# Mutating a nanobody against an integron cassette protein

The target is a putative integron gene cassette protein from bacteria: MPAVSVQITRYVDDHFPGFVECVIVDALGATHTFVEKVPVVSAESLSAASTYPCSGEIECEICREWQDAEGLAFSNVRIESPWGVESTSGEAEFTVSSSQLRHAGPCV

The starting nanobody, numbered sequentially along the chain: EVQLVESGGGLVQAGGSLRLFCAASGFIPNDSYAAWLRQAPGKRREWVALIDSEGRTDYADSVKDRFTISRDNAKNTVSLQMNSLKPEDTAIYFCARIFPDGSTLWGQGTQVTVSS

Co-folded model of the target and the binder:
């Protein structure tokens, strides 16, 4: 399953399993904010005592990939799939630099 | 390759009960999370229930006190007991696992239809 990189900015709620604020910066430099369950965005057991900011990722669906005239790679992604994630403003589809993506784990 | 397979779905009258099962075709680490999500036609997928390796649980408000998630590590199964079913519970139900390394597995889903 592909995933888009996020920055986890703070811990927001200790209700099981824990909730964090995180951000995606899109290809135009705009910041999109999310509040999500810790296991959705991190393999770490994050808590209020953890160090922020830290790195995370959100699984997503890659809808489209392309290169611009200069050869820079971009992707359109939907983070709504598979976890039903959307930004605090209700957006779930973004154009990102393809360098922000981890494609599905290639090795078993 | 490990696969998740859901079962137990079907047609049931409102007020009835169903138990869904999620079985793994291979090894699942004991310290994984297990989850159920659901998707009704034309709607986004939503969380239903989550359980960790220690048995801690979280439920969507819409199903709290009616649904119970449980796991049996010896059988590599996760179940969802659904009581007092309502037509609004009609959806495809998906099982998921979240492993300690952050990787995930998803089932193909099982249909639950609640008629009046």
């Amino acid at each position: 399953m592909p995933a888009v990189s996020v920055q986890i900015t703070r811990y927001v709620d200790d209700h099981f399993p824990g909730f964090v604020e995180c951000v995606i910066v899109d290809a135009l430099g705009a910041t999109h904010t999310f509040v999500e369950k810790v296991p959705v965005v991190s393999a770490e057991s994050l808590s209020a005592a953890s160090t922020y900011p830290c790195s995370g990722e959100i699984e997503c669906e890659i809808c489209r990939e392309w290169q611009d005239a200069e050869g820079l790679a971009f992707s359109n992604v939907r983070i709504e799939s598979p976890w039903g994630v959307e930004s605090t403003s209700g957006e779930a589809e973004f154009t990102v630099s393809s360098s922000q993506l981890r494609h599905a784990g290639p090795c078993v | 390759e490990v696969q998740l397979v859901e079962s137990g779905g079907g047609l049931v009258q409102a007020g009835g009960s169903l138990r869904l099962f999620c079985a793994a075709s291979g090894f699942i680490p004991n310290d994984s999370y297990a989850a159920w999500l659901r998707q009704a036609p034309g709607k986004r997928r939503e969380w239903v229930a989550l359980i960790d390796s220690e048995g801690r649980t979280d439920y969507a408000d819409s199903v709290k006190d009616r649904f119970t998630i449980s796991r049996d590590n010896a059988k590599n199964t996760v179940s969802l007991q659904m009581n007092s079913l309502k037509p609004e519970d009609t959806a495809i139900y998906f099982c998921a696992r979240i492993f300690p390394d952050g990787s995930t597995l998803w089932g193909q889903g099982t249909q639950v239809t609640v008629s009046s």

All structures and binding outcomes here are computed predictions rather than measurements.

## 1. Y33F, D52I, T104A

With Y33F, D52I and T104A, predicted affinity decreases sharply from the starting design, our first template. There, Tyr33 (CDR1) touches target Phe16 and Pro39, Asp52 (CDR2) meets Phe16, and Thr104 (CDR3) hydrogen-bonds to target Glu59. Alanine cannot make that side-chain bond, but the variant has no reliable pose, so the cause stays open.

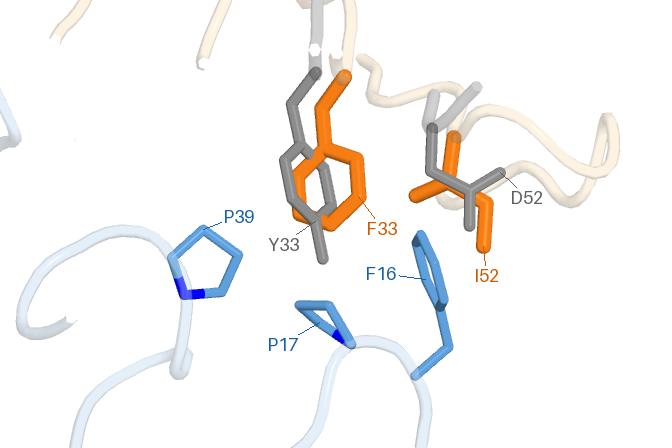
Y33F and D52I near target Phe16, Pro17 and Pro39, with old side chains gray, new ones orange and target residues blue. Here and below, any dashes link polar atoms that lie close in one sampled model; the text follows the consensus of the predictions, so the two can differ.

## 2. D52V, T57L, I98Y

The variant carrying D52V, T57L and I98Y ranks far lower. In the template, Asp52 contacts target Phe16, Thr57 only grazes it, and Ile98 in CDR3 lies against target Pro39 and Trp83. Tyrosine may crowd that nonpolar spot, though the modelled complex is too uncertain to tell.

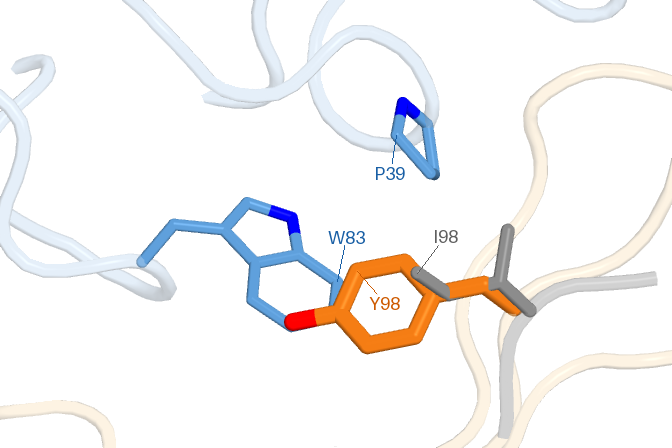
I98Y beside target Pro39 and Trp83, overlaid on the template's pose.

## 3. L50A, R56Y

Together, L50A and R56Y are predicted to diminish binding greatly. Leu50 in CDR2 reaches target Phe16, Pro17 and Lys37, while Arg56 also rests against Phe16. Alanine could leave a gap, but no dependable pose emerges to show it.

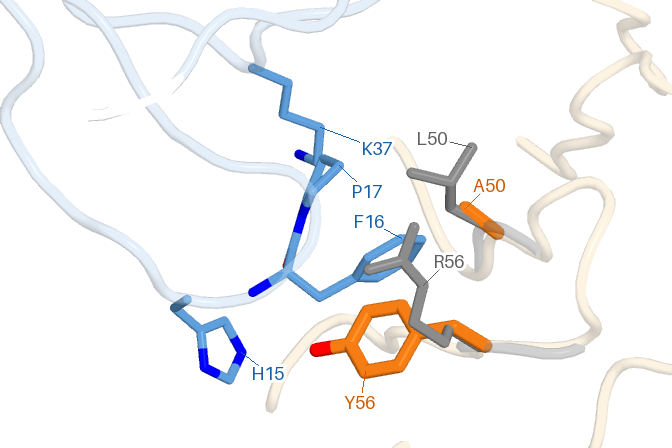
L50A and R56Y near target His15, Phe16, Pro17 and Lys37, overlaid on the template's pose.

## 4. L50F, P100S

Predicted affinity increases with L50F and P100S. Phe50 gives up target Phe16, keeps Pro17 and Lys37, and extends to Pro39 and Trp83, while binder Trp47 and Thr104 lose touch with Trp83. CDR3 position 100 only brushes target Ala43 as either residue. The ring's reach may help, but neither mutation is isolated. This variant becomes the template.

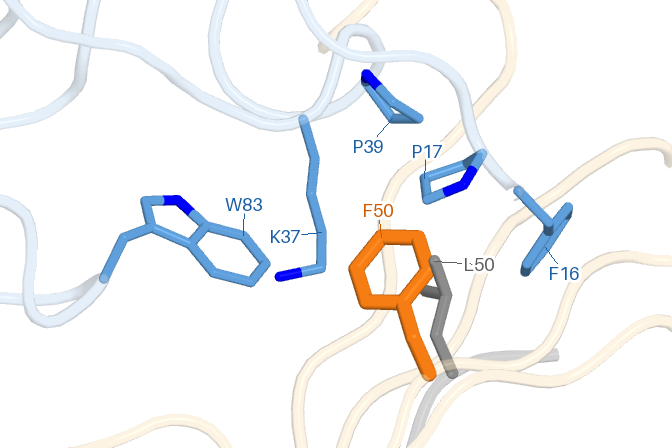
L50F among target Phe16, Pro17, Lys37, Pro39 and Trp83.

## 5. Y33H, I51L, T104H

Combining Y33H, I51L and T104H ranks far below the new template. His104 keeps the hydrogen bond to target Glu59 and adds contact with Trp83. However, the smaller, more polar His33 loses target Phe16 and Pro39, a plausible cost, and position 51 no longer grazes Phe16.

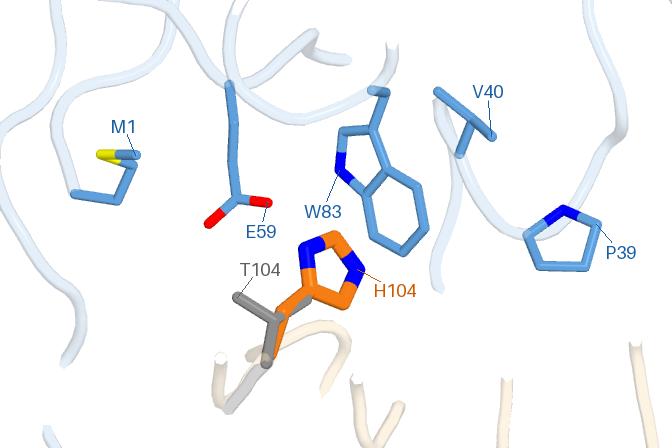
T104H near target Glu59 and Trp83.

## 6. G102S

G102S alone is predicted to diminish binding severely. In CDR3, serine turns a faint touch on target Ala43 into real contact. Elsewhere, binder Tyr33 loses target Phe16, and framework Arg44 and Arg45 lose hydrogen bonds to target Gly90 and Glu80, respectively. In this template, the added side chain may shift the whole fit.

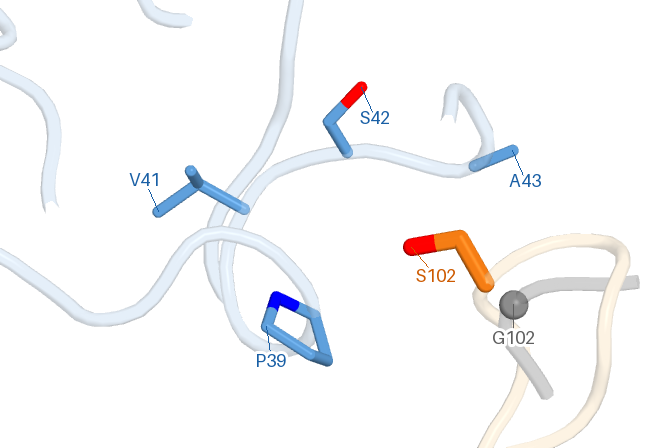
G102S beside target Pro39, Val41, Ser42 and Ala43.

## 7. S32A, T57I

With S32A and T57I, predicted affinity decreases steeply. CDR1 position 32 has no stable contact before or after, and position 57 still only skims target Phe16. The effect seems indirect: binder Tyr33 loses Phe16, Ala96 loses target Trp83, and Arg45 loses its backbone bond to target Glu80.

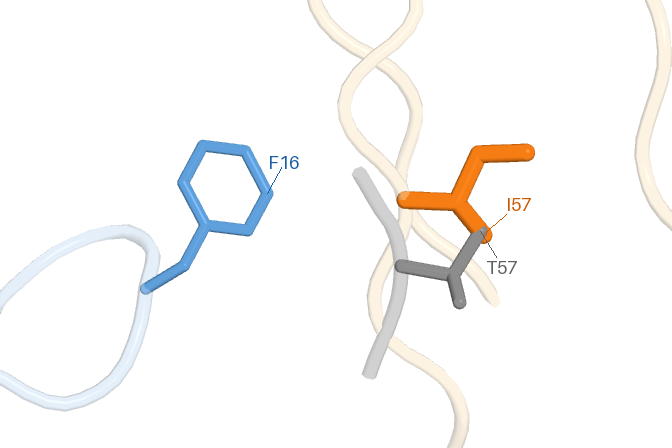
T57I near target Phe16.

## 8. R56V, D58F

The CDR2 pair R56V and D58F ranks much lower. Both original residues touch target Phe16, and Asp58 also hydrogen-bonds to target His15. Phenylalanine cannot supply that polar interaction, a possible explanation that remains unchecked without a trustworthy pose.

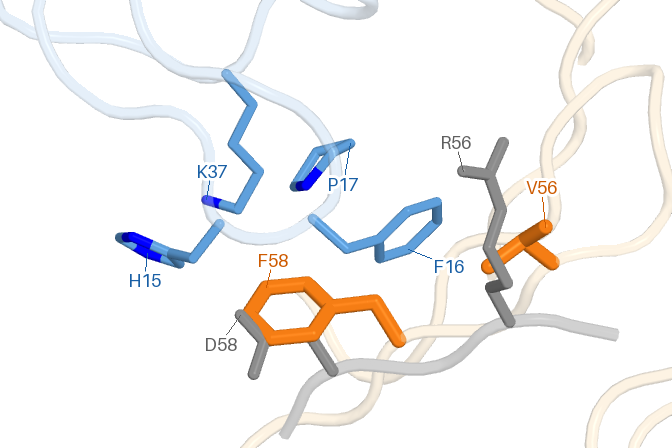
D58F and R56V near target His15, Phe16, Pro17 and Lys37.

## 9. E54D, T104S

Predicted affinity decreases with E54D and T104S. CDR2 position 54 makes no lasting contact either way. Ser104 retains the hydrogen bond to target Glu59 but, lacking threonine's methyl group, no longer nestles against it. That may matter here, although E54D could contribute.

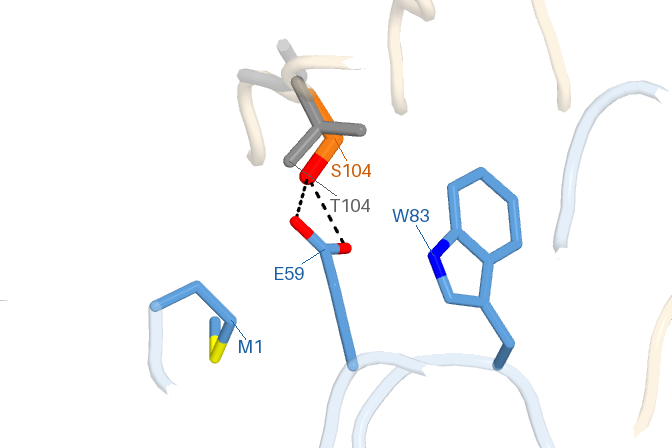
T104S near target Met1, Glu59 and Trp83.

## 10. Y33S, D58E, G102M

Y33S, D58E and G102M are predicted to diminish binding markedly. Met102 spreads across target Val41, Ser42 and Ala43, but little Ser33 loses target Phe16 and Pro39. The longer Glu58 keeps Phe16 and loses the His15 hydrogen bond. These losses appear to outweigh the new surface.

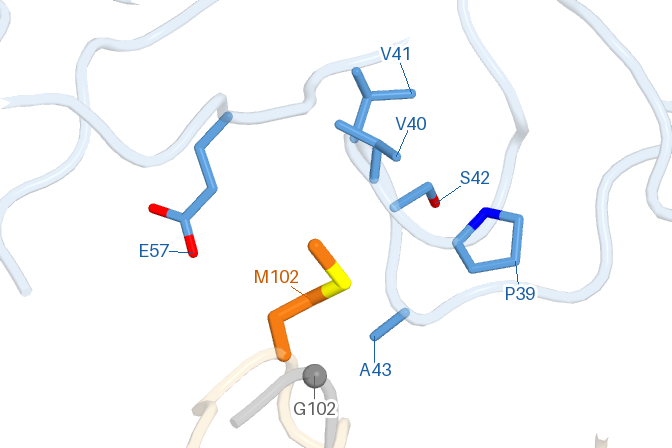
G102M near target Val41, Ser42 and Ala43.

## 11. F50L, R56E, G102N

A variant with F50L, R56E and G102N ranks lower. Leu50 regains target Phe16 and keeps Pro17, but releases Lys37, Pro39 and Trp83. Glu56 still touches Phe16 despite its reversed charge, and Asn102 meets target Ser42 and Ala43. Binder Ile98 also loses Pro39, so reduced nonpolar contact may contribute.

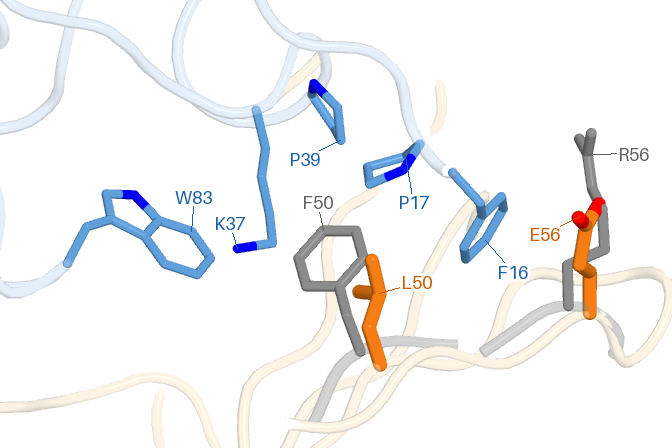
F50L among target Phe16, Pro17, Lys37, Pro39 and Trp83.

## 12. S32A

On its own, S32A decreases predicted affinity sharply. Neither residue holds a contact with the target, and binder Arg44 even gains contact with target Glu86, so the interface offers no explanation. The serine hydroxyl may support CDR1's shape. This mutation could by itself account for variant 7.

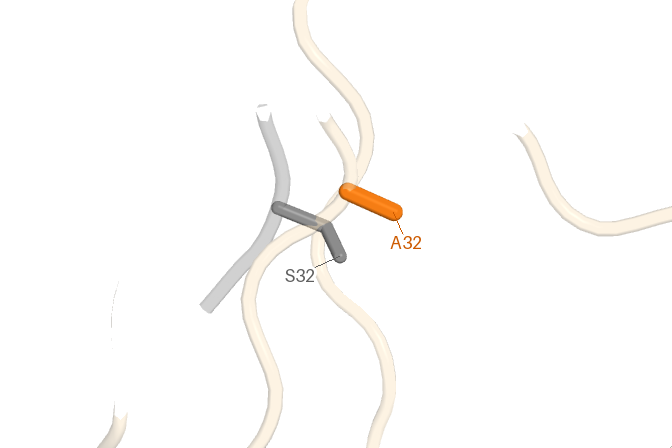
S32A, with no target residue close enough to draw.

## 13. P29D, F50L, T104S

P29D, F50L and T104S leave predicted affinity about unchanged. CDR1 position 29 stays off the target, and Leu50 contacts only target Phe16 and Pro17. Target Trp83, released by position 50, now meets Ser104 and framework Trp47, while Ser104 still bonds to target Glu59. Gains and losses seem to balance, and the template stays.

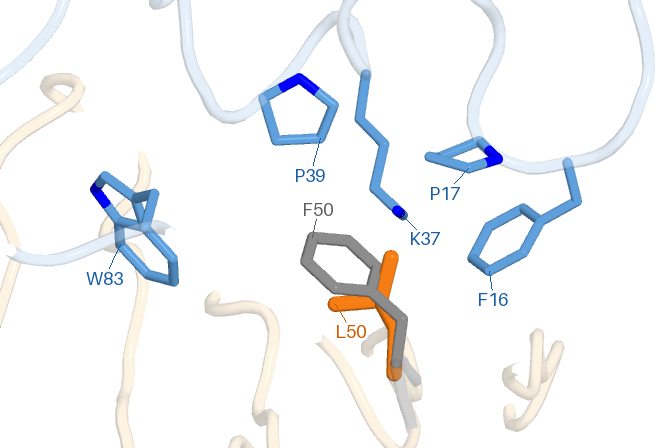
F50L beside target Phe16, Pro17, Lys37, Pro39 and Trp83.

## 14. F50L, G102S, T104S

The combination of F50L, G102S and T104S is predicted to boost binding. Leu50 lies against target Phe16, Pro17 and Lys37. Ser102 hydrogen-bonds to the backbone of target Pro39 and touches Ser42 and Ala43. Ser104 bonds to target Glu59 through both side chain and backbone, and contacts Trp83.

Recall that G102S alone ranked far lower, and that the other two mutations, alongside P29D, made little difference. The three probably cooperate, perhaps letting CDR3 settle where its hydroxyls find partners. All carry forward into the template.

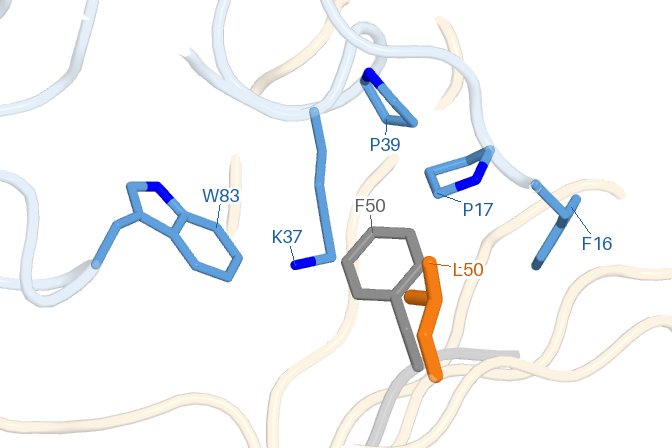
F50L with target Phe16, Pro17, Lys37, Pro39 and Trp83.

## 15. T57I

With T57I alone, predicted affinity increases. Isoleucine, like threonine, scarcely reaches target Phe16. Its neighbour Asp58, however, gains a salt bridge to target Lys37, while binder Ala96 loses target Trp83. Isoleucine may help position CDR2 for that bridge. The mutation joins the template; in variant 7, S32A or the different background may have masked its benefit.

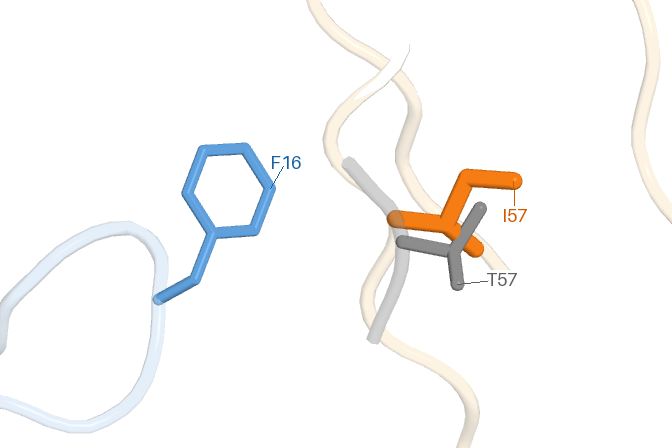
T57I beside target Phe16.

## 16. S104G

S104G ranks lower. Glycine keeps the backbone bond to target Glu59 but loses the side-chain bond and the Trp83 contact. Binder Ser102 also loses its bonds to the backbone of target Pro39 and Val40, and Asp58 loses its salt bridge. Ser104 thus seems to steady the interface beyond its own contacts.

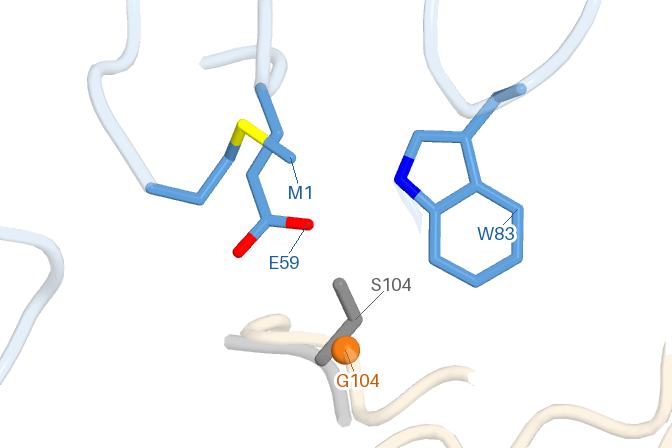
S104G near target Met1, Glu59 and Trp83.

## 17. E54D, S102L, S104T

E54D, S102L and S104T are predicted to diminish binding. Leu102 touches target Ser42, Ala43 and Glu57 but forfeits serine's hydrogen bonds to the backbone of Pro39, Val40 and Ser42. Thr104 keeps the side-chain bond to target Glu59 without the backbone one, and position 54 remains out of contact. The lost polar contacts are a likely cause, though no mutation is isolated.

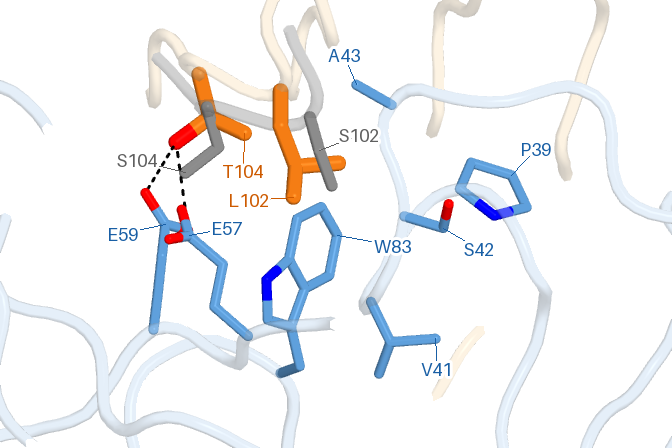
S102L and S104T near target Pro39, Ser42, Ala43, Glu57, Glu59 and Trp83.

## What this target wants from a binder

The best design is variant 15, which carries T57I, P100S, G102S and T104S and ranks far above the start, with a confidently predicted interface: EVQLVESGGGLVQAGGSLRLFCAASGFIPNDSYAAWLRQAPGKRREWVALIDSEGRIDYADSVKDRFTISRDNAKNTVSLQMNSLKPEDTAIYFCARIFSDSSSLWGQGTQVTVSS

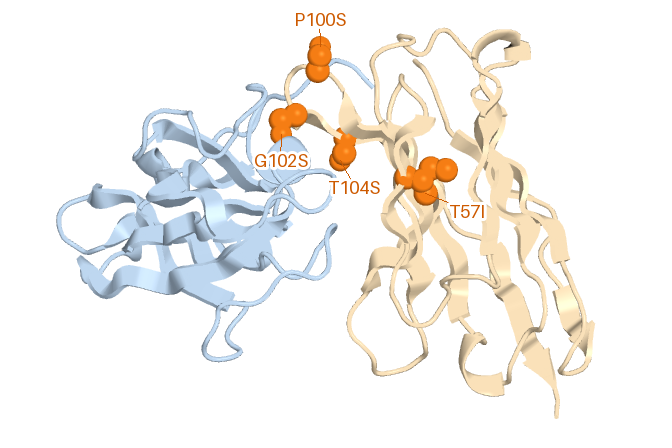
The final complex, with the target pale blue, the binder pale orange and side chains that differ from the start as orange spheres.

The predictions favor aromatic and aliphatic side chains over the target's nonpolar surface. Binder Tyr33 and Leu50 cover target Phe16, flanked by Asp52 and Arg56. Ile98 spans target Pro39 and Trp83, and framework Leu37, Trp47 and Trp106 also surround Trp83. Several of these were never varied, so their importance rests on modelled contacts alone.

Around this core, the predictions favor well-placed polar groups. Binder Asp58 pairs with target His15 and Lys37, apparently helped by Ile57. Framework Arg44 forms a salt bridge with target Glu86, and Arg45 bonds to the backbone of target Pro82. In CDR3, small hydroxyl-bearing residues are favored when combined with Leu50: Ser102 for the target backbone at Pro39, Val40 and Ser42, and Ser104 for Glu59.

The predictions argue against alanine at binder position 32 and glycine at 104, each tested alone, and against adding Ser102 alone to the design with Phe50 and Thr104. Less certainly, since other mutations came along, they disfavor replacing Tyr33, Asp52, Arg56 or Asp58, or placing anything larger than serine at 102.